User: The target is a STAS/SEC14 domain-containing protein from Flavobacteriaceae: MRDKLTFEFGEVSIFENYIIVVMNEGIIVEPKYNDDLIEMRDTYFYDRPFGYISHRKNSYSVDPKIYFETSKIFNLVAFAIVSVNEINIDNSNLEQKFLKQPIKKFTSLPEAVEWIESLV

The starting antibody Fv, numbered sequentially along each chain (HC heavy, LC light): VH: EVQLVQSGAEVKKPGASVKVSCKASGYDITYSTIHWVRQAPGQGLEWIGGINIYKRKTYYRRKFQGRVTMTADTSTSTVYMELSSLRSEDTAVYYCARWPKKFRSIKDQKDYWGQGTLVTVSS VL: DVQVTQSPSSLSASVGDRVTITCRSSQSLLDDRGRNYLSWYLHKPGKAPQLLIYDASRRESGVPDRFSGSGSGTDFTLTISSLQPEDFATYYCLQDNIDSATFGQGTKVEIK

In silico complex, binder last:
Amino acid sequence: MRDKLTFEFGEVSIFENYIIVVMNEGIIVEPKYNDDLIEMRDTYFYDRPFGYISHRKNSYSVDPKIYFETSKIFNLVAFAIVSVNEINIDNSNLEQKFLKQPIKKFTSLPEAVEWIESLV
Amino acid sequence: EVQLVQSGAEVKKPGASVKVSCKASGYDITYSTIHWVRQAPGQGLEWIGGINIYKRKTYYRRKFQGRVTMTADTSTSTVYMELSSLRSEDTAVYYCARWPKKFRSIKDQKDYWGQGTLVTVSS
Amino acid sequence: DVQVTQSPSSLSASVGDRVTITCRSSQSLLDDRGRNYLSWYLHKPGKAPQLLIYDASRRESGVPDRFSGSGSGTDFTLTISSLQPEDFATYYCLQDNIDSATFGQGTKVEIK
Repeated sequence: MRDKLTFEFGEVSIFENYIIVVMNEGIIVEPKYNDDLIEMRDTYFYDRPFGYISHRKNSYSVDPKIYFETSKIFNLVAFAIVSVNEINIDNSNLEQKFLKQPIKKFTSLPEAVEWIESLV
Repeated sequence: EVQLVQSGAEVKKPGASVKVSCKASGYDITYSTIHWVRQAPGQGLEWIGGINIYKRKTYYRRKFQGRVTMTADTSTSTVYMELSSLRSEDTAVYYCARWPKKFRSIKDQKDYWGQGTLVTVSS
Repeated sequence: DVQVTQSPSSLSASVGDRVTITCRSSQSLLDDRGRNYLSWYLHKPGKAPQLLIYDASRRESGVPDRFSGSGSGTDFTLTISSLQPEDFATYYCLQDNIDSATFGQGTKVEIK
């Protein structure tokens, strides 16, 4: 782990080729939070390919318009969803409508990391 | 915890060079800009420049361009600032610093400063 | 080079006073995402500078509510609503835009 950041919306762990995002309980994820994702790209990855791992430990709401802007990040190559809770997995159908990147669902964080690492 | 530890005080003659080190612990220096700031006696803080290892970029204030060189050794987690052609007005305390990344929604992010290195330039 | 002009250079004030310090930049510090690359620092002799405000108006964790920042673009203000004994120090604005940084010349806040 290269860095760990605490945001209003949750915690982000920065690794060499991916980030792991854990949203806070009850947060409403809004499109404005893409500004911080872009800043993470510019700070830690610049032009290198990286993956996004959504580790869904908590219940939260997402404005799906955030994914339209997320899809435009040129070096974001994959989006992984990790949840042991099937309710959180059901929300991933919204991501599929808006993201151009490959999306895959997992119940295991190590499996998601392996998948992301194969694509970067 | 993050720490920045600088090399000790130096006394130099006009025209010489000085190389100040700044050793980081508790984080990976590759992904942050390390800034160099000085304060001359009775003066305010003055930014000299910065180095970002990942971006392979150095940034120098125009006043110091041509006299300052910033380098890094990632194997020792150390950055260096070398100032050449020293003048008496270069007498100052020199700090290395890592200040917060510019995230809009950040809750907890701290800057870190070295303890300072006194450089005295006298005949 | 971005130039940053801070005003006043010094001021005298009593405990409980409202203090206002201004910072003007030679070019806009507002990016296209709504960020202002302007921070405020407190500096006491023998100590490292302490971050008070970043992004023009966001208070750093642990900084008392009496400190507030405002402004956007080229004109910025630090306000101390009720000055406390520990607030007598020198205050700096810092622009950190793109590939450079610039401190204002400082404002020394003195007792009385």

Reply: All structures and binding effects here are computed rather than measured, and may be mistaken.

User: Is complex formation favoured or disfavoured by HC p.Ser105Asp with LC p.Arg33Ile?

Reply: Strongly disfavoured, in the prediction. HC Ser105 hydrogen-bonds to target Asp36, and LC Arg33 forms a salt bridge with target Glu39. The mutant cannot be placed reliably. Adding negative charge and removing positive charge probably both suit this acidic helix poorly, though their effects cannot be separated.

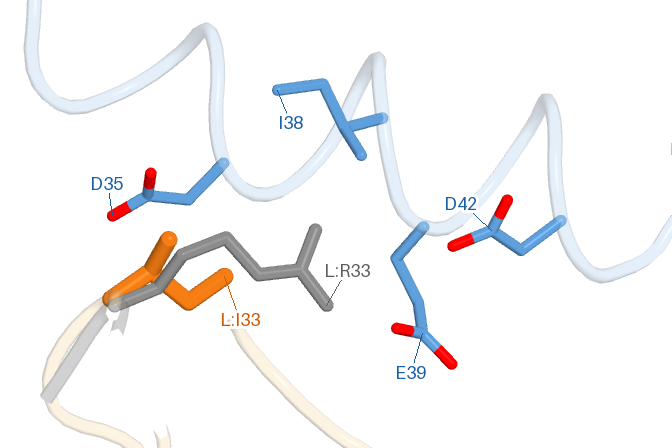
LC p.Arg33Ile is overlaid on the earlier pose, old side chain gray and new orange, with target Asp35, Ile38, Glu39 and Asp42 in blue. The close-ups each come from a single predicted structure, whose polar contacts are dashed; a bond that most other predictions lack is treated as absent in the text.

User: Is HC p.Asp28Tyr expected to keep, gain or lose binding?

Reply: Likely to keep it. In CDR-H1, a salt bridge to target Arg2 gives way to a glancing contact, suggesting that the charge pair contributes little. The start remains the best design so far.

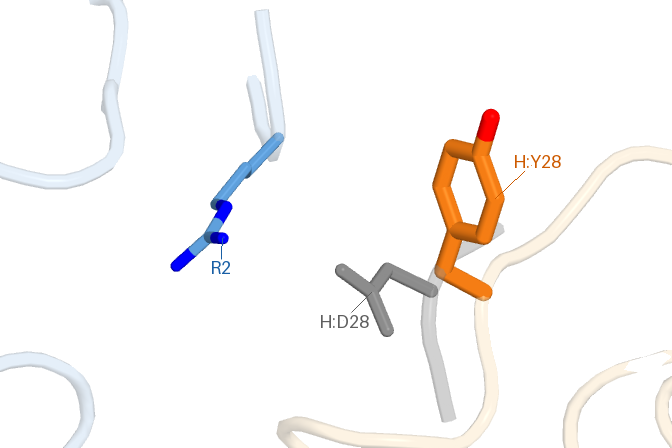
HC p.Asp28Tyr is shown beside target Arg2.

User: Evaluate HC p.Lys107Asn: better binder, worse binder, or equivalent?

Reply: A far worse binder, as modelled. HC Lys107, in CDR-H3, pairs backbone to backbone with target Thr6 and lies along Thr6, Phe7 and Glu8. The mutant has no dependable pose. Asparagine could make the same backbone bond, so lysine's length or charge may be what matters.

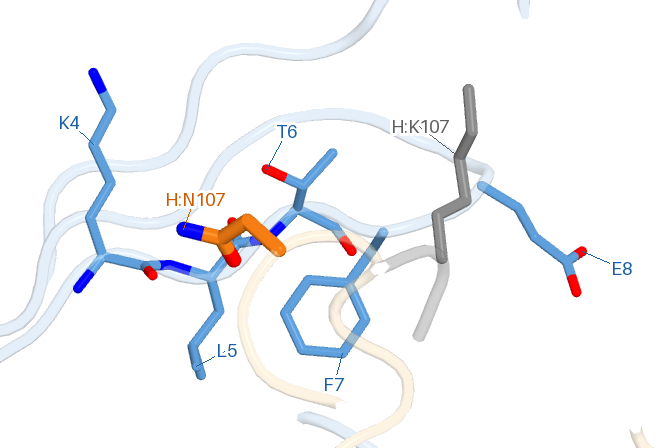
HC p.Lys107Asn is overlaid on the earlier pose beside target Lys4 through Glu8.

User: Does HC p.Phe103Asn bind worse than the best design so far?

Reply: Yes, it is predicted to be much worse. The HC Phe103 ring sits between the target's strand (Leu5, Phe7) and helix (Asp36, Glu39, Met40). No convincing complex emerges with asparagine, which is presumably too small and polar for this largely hydrophobic spot.

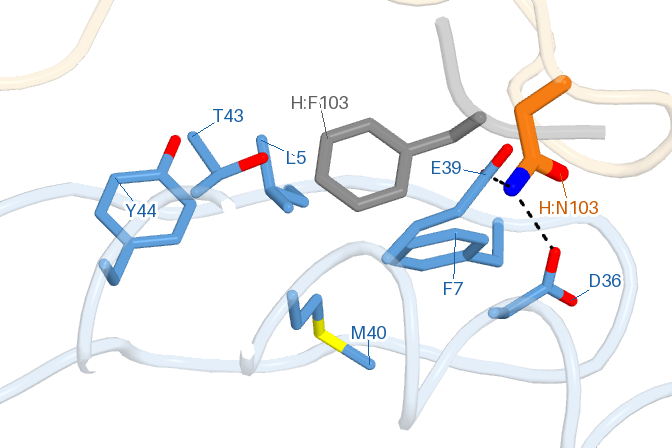
HC p.Phe103Asn is shown among target Leu5, Phe7, Asp36, Glu39 and Met40.

User: Quick check on HC p.Ile106Phe: gain, loss, or wash?

Reply: A large predicted loss. HC Ile106 rests against target Phe7, whereas the mutant's placement is uncertain. Both side chains are hydrophobic, so the ring's bulk or shape is the likelier problem.

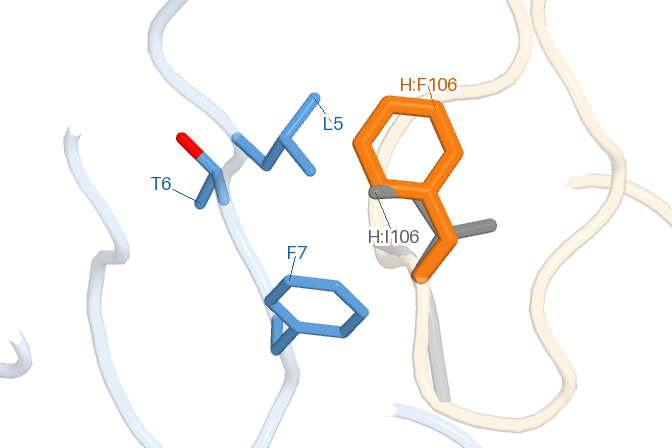
HC p.Ile106Phe is shown with target Leu5, Thr6 and Phe7.

User: Do HC p.Asp28Thr and HC p.Tyr54Leu together favour or disfavour the complex?

Reply: They are computed to disfavour it heavily. HC Asp28 pairs with target Arg2, while HC Tyr54, in CDR-H2, touches target Tyr46 and hydrogen-bonds to Arg48. The new contacts cannot be read reliably, and neither swap can be blamed alone.

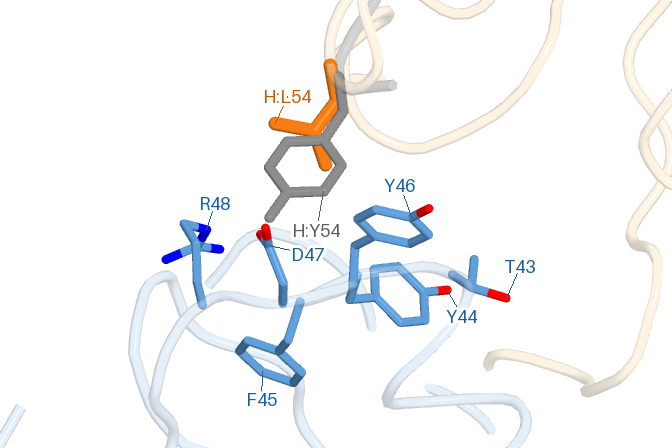
HC p.Tyr54Leu is overlaid on the earlier pose near target Thr43 through Arg48.

User: Should HC p.Lys101Asp keep, gain or lose binding?

Reply: It is expected to lose a great deal. HC Lys101, in CDR-H3, forms a salt bridge with target Asp3 and leans on Thr43 and Tyr44. The mutant finds no clear binding position, plausibly because aspartate turns that attraction into repulsion.

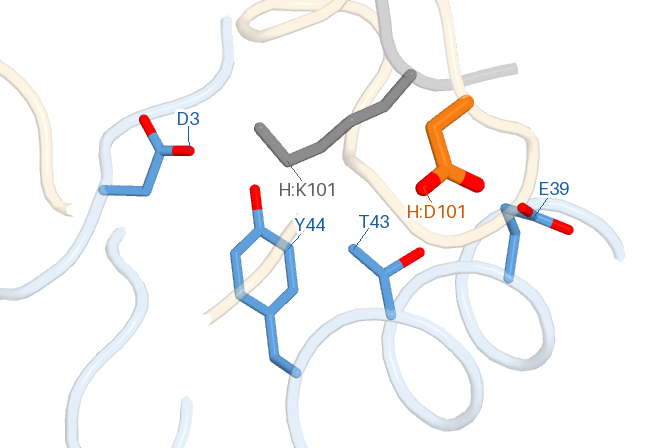
HC p.Lys101Asp is overlaid on the earlier pose with target Asp3, Glu39, Thr43 and Tyr44.

User: Evaluate HC p.Ile106Leu: better, worse, or equivalent?

Reply: A better binder, by prediction. Leucine keeps the contact with target Phe7 and also reaches Leu5. Elsewhere, HC Tyr54 gains packing and a hydrogen bond with target Tyr44, and HC Arg104 settles against target Asp35. Branching farther from the backbone may fit the strand better without phenylalanine's bulk. This becomes the best design so far.

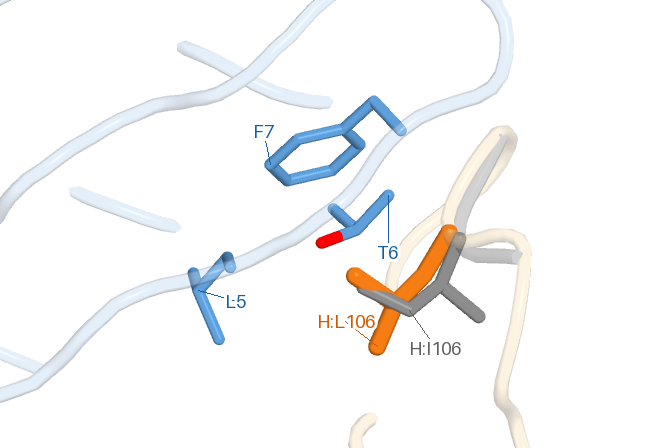
HC p.Ile106Leu is shown against target Leu5, Thr6 and Phe7.

User: On that background, is HC p.Tyr54Leu worse at binding?

Reply: No, it is predicted to be better, and it carries forward. Tyrosine's hydrogen bonds to target Arg48 and the Tyr44 backbone go, but leucine nestles against Tyr44, Phe45 and Tyr46. HC Lys57 also gains a hydrogen bond to target Tyr46, while HC Tyr31 loses one to target Arg2. This aromatic patch seems to reward hydrophobic fit. The earlier loss involving this swap may therefore reflect HC Thr28, the pairing, or the absence of HC Leu106.

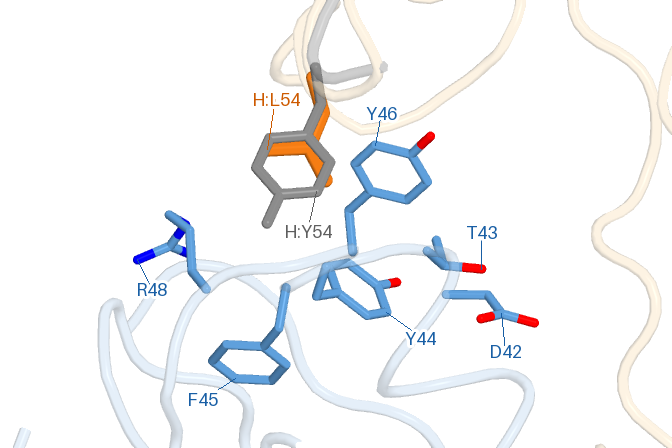
HC p.Tyr54Leu is shown near target Tyr44, Phe45, Tyr46 and Arg48, with the old binder overlaid on the new pose.

User: HC p.Lys101Tyr with HC p.Ser105Trp: gain, loss, or wash?

Reply: A modelled gain, and both swaps are kept. HC Lys101 by now only touches target Thr43; tyrosine retains that and adds hydrogen bonds to Asp3 and Tyr44. HC Trp105 gives up serine's side-chain bond to target Asp36, but its backbone still bonds to Glu8 and Asp36. It spreads over target Phe9, Lys32, Tyr33 and Asp36, and hydrogen-bonds to the Lys32 backbone. Rings that both pack and bond may outweigh the contacts lost by HC Lys102 and Arg104, though neither swap earns the credit alone.

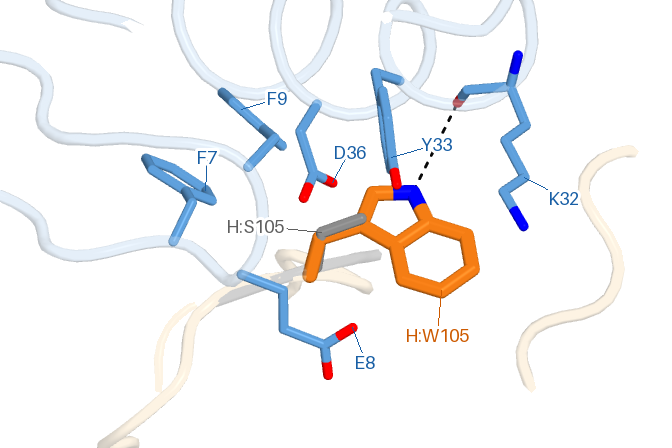
HC p.Ser105Trp is shown among target Glu8, Phe9, Lys32, Tyr33 and Asp36.

User: Is complex formation favoured or disfavoured by HC p.Leu54Ala?

Reply: Disfavoured in the prediction, so leucine stays. Alanine touches target Tyr46 but no longer Tyr44 or Phe45, and the salt bridge from HC Lys55 to target Asp42 disappears. A methyl group appears too short to cover the patch.

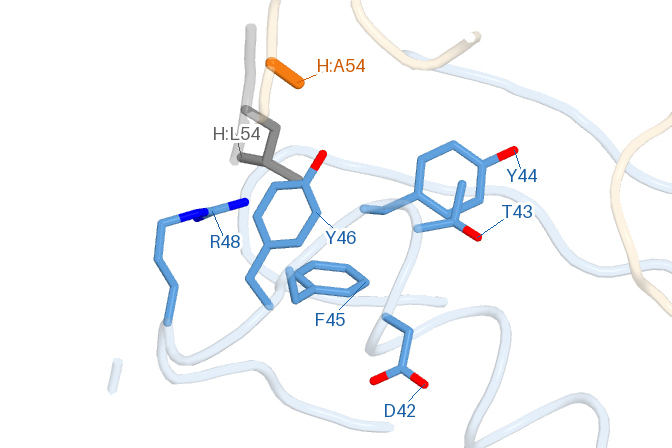
HC p.Leu54Ala is shown with target Asp42, Tyr44, Phe45 and Tyr46.

User: Would HC p.Phe103Arg keep, gain or lose binding?

Reply: It is expected to lose binding badly. Phenylalanine fills the space by target Leu5, Phe7 and Met40, and the arginine mutant has no trustworthy pose. Despite the nearby acids, this site seems to need a nonpolar group, as the asparagine mutant also suggests.

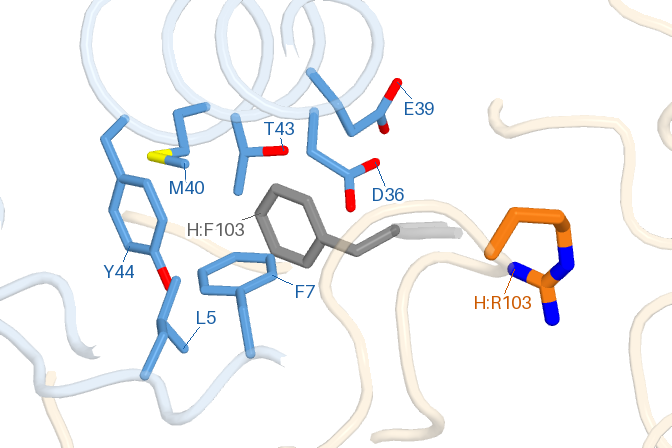
HC p.Phe103Arg is overlaid on the earlier pose among target Leu5, Phe7, Asp36, Glu39 and Met40.

User: Evaluate HC p.Asp28Leu: better, worse, or equivalent?

Reply: About equivalent, as computed. Leucine lies against target Arg2 in place of the salt bridge, which again looks dispensable. HC Asp28 stays.

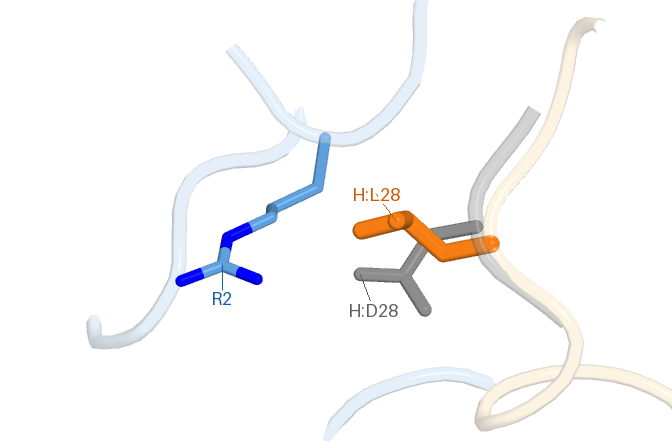
HC p.Asp28Leu is shown next to target Arg2.

User: Is HC p.Leu54Glu with HC p.Lys107Tyr worse than the best design so far?

Reply: Yes, predicted binding is far worse. HC Leu54 covers the aromatic patch and HC Lys107 follows target Thr6 to Glu8, but neither replacement holds a lasting contact. Glutamate may be too polar and tyrosine a poor fit along the strand; either or both could be responsible.

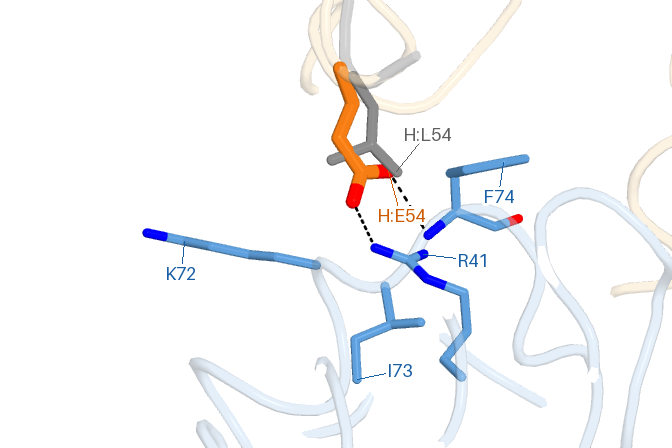
HC p.Leu54Glu is shown with target Arg41, Lys72, Ile73 and Phe74, with the old binder overlaid on the new pose.

User: Quick check on HC p.Trp105Asn with HC p.Leu106Asn: gain, loss, or wash?

Reply: A large computed loss. HC Asn105 keeps its backbone bonds but loses target Phe9 and Lys32. HC Asn106 still touches target Phe7 and bonds to the Thr6 backbone, but loses Leu5. For the pair, hydrogen bonds apparently cannot replace hydrophobic coverage.

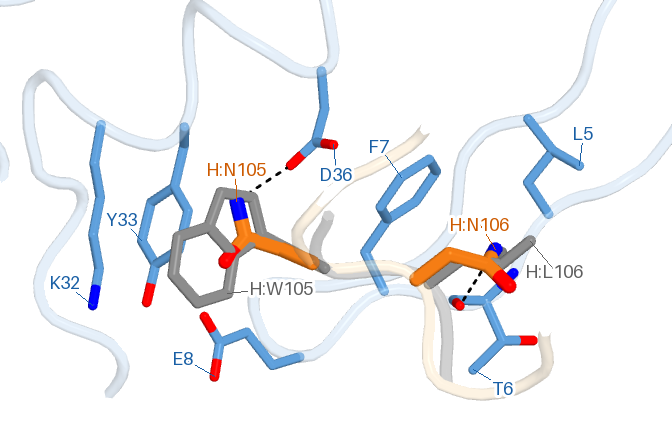
HC p.Trp105Asn and HC p.Leu106Asn are shown with target Leu5 through Glu8, Lys32, Tyr33 and Asp36.

User: Does HC p.Asp108Gln favour or disfavour the complex?

Reply: Neither; predicted binding is about the same, and the swap is not kept. Neither side chain steadily touches the target from this CDR-H3 position. HC Tyr101 loses its hydrogen bond to target Tyr44, so that bond may matter little.

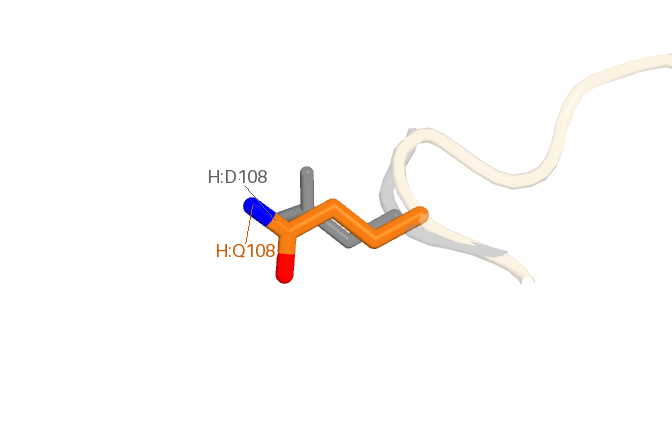
HC p.Asp108Gln is shown with no target residue close enough to draw.

User: Should HC p.Tyr31Arg with HC p.Asp108Leu keep, gain or lose binding?

Reply: A severe loss is expected. HC Tyr31, in CDR-H1, rests on target Arg2 and Tyr44. Arginine still meets Tyr44 but brings positive charge close to Arg2. HC position 108 remains without stable contact, so repulsion is the likelier cause, though no mutant isolates it.

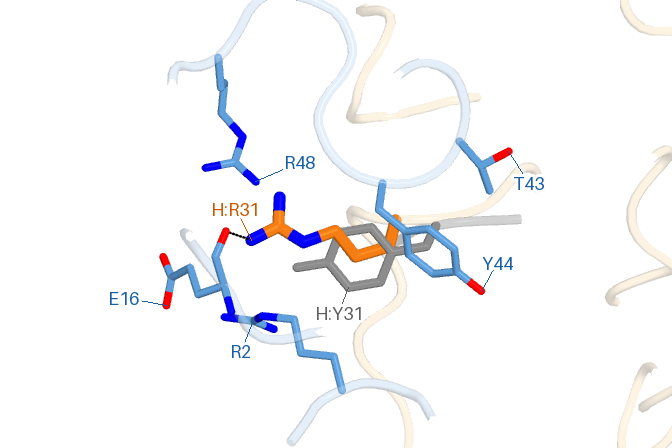
HC p.Tyr31Arg is shown near target Arg2, Tyr44 and Arg48.

User: Which design is best overall?

Reply: The one with HC p.Tyr54Leu, p.Lys101Tyr, p.Ser105Trp and p.Ile106Leu. It is predicted to bind far better than the start, with a confidently modelled interface.

Its sequence: VH: EVQLVQSGAEVKKPGASVKVSCKASGYDITYSTIHWVRQAPGQGLEWIGGINILKRKTYYRRKFQGRVTMTADTSTSTVYMELSSLRSEDTAVYYCARWPYKFRWLKDQKDYWGQGTLVTVSS VL: DVQVTQSPSSLSASVGDRVTITCRSSQSLLDDRGRNYLSWYLHKPGKAPQLLIYDASRRESGVPDRFSGSGSGTDFTLTISSLQPEDFATYYCLQDNIDSATFGQGTKVEIK

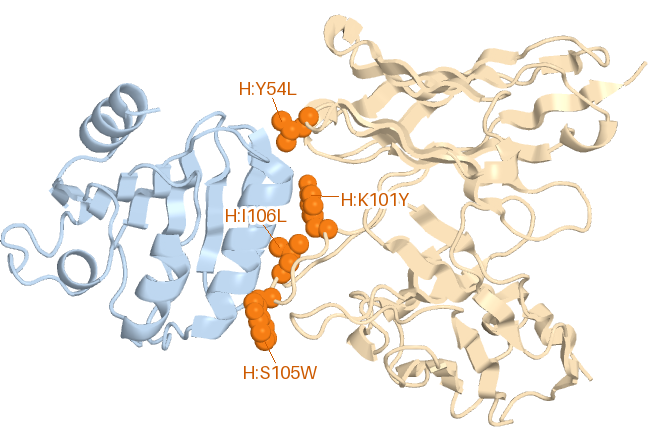
The whole complex shows the target in pale blue and the binder in pale orange, with side chains changed from the start as orange spheres.

User: What does this target want from a binder?

Reply: The predictions favour a CDR-H3 that lays hydrophobic side chains across the target's strand and helix. That means phenylalanine at HC 103, leucine at HC 106 and, tested only together, tyrosine at HC 101 and tryptophan at HC 105. Backbone bonds from HC Trp105 and Lys107 align the loop with target Glu8 and Thr6. HC Leu54 covers the aromatic patch, and HC Tyr31 meets target Arg2 and Tyr44. Around them, HC Lys55, HC Arg104 and LC Arg35 pair with the helix's acids.

They disfavour polar or charged replacements at HC 103, phenylalanine at HC 106, alanine at HC 54, aspartate at HC 101 and asparagine at HC 107. Combined swaps also caution against acids at HC 54 or 105, arginine at HC 31, and small polar residues across HC 105 and 106. The single swaps tried at HC 28 and 108 make little predicted difference.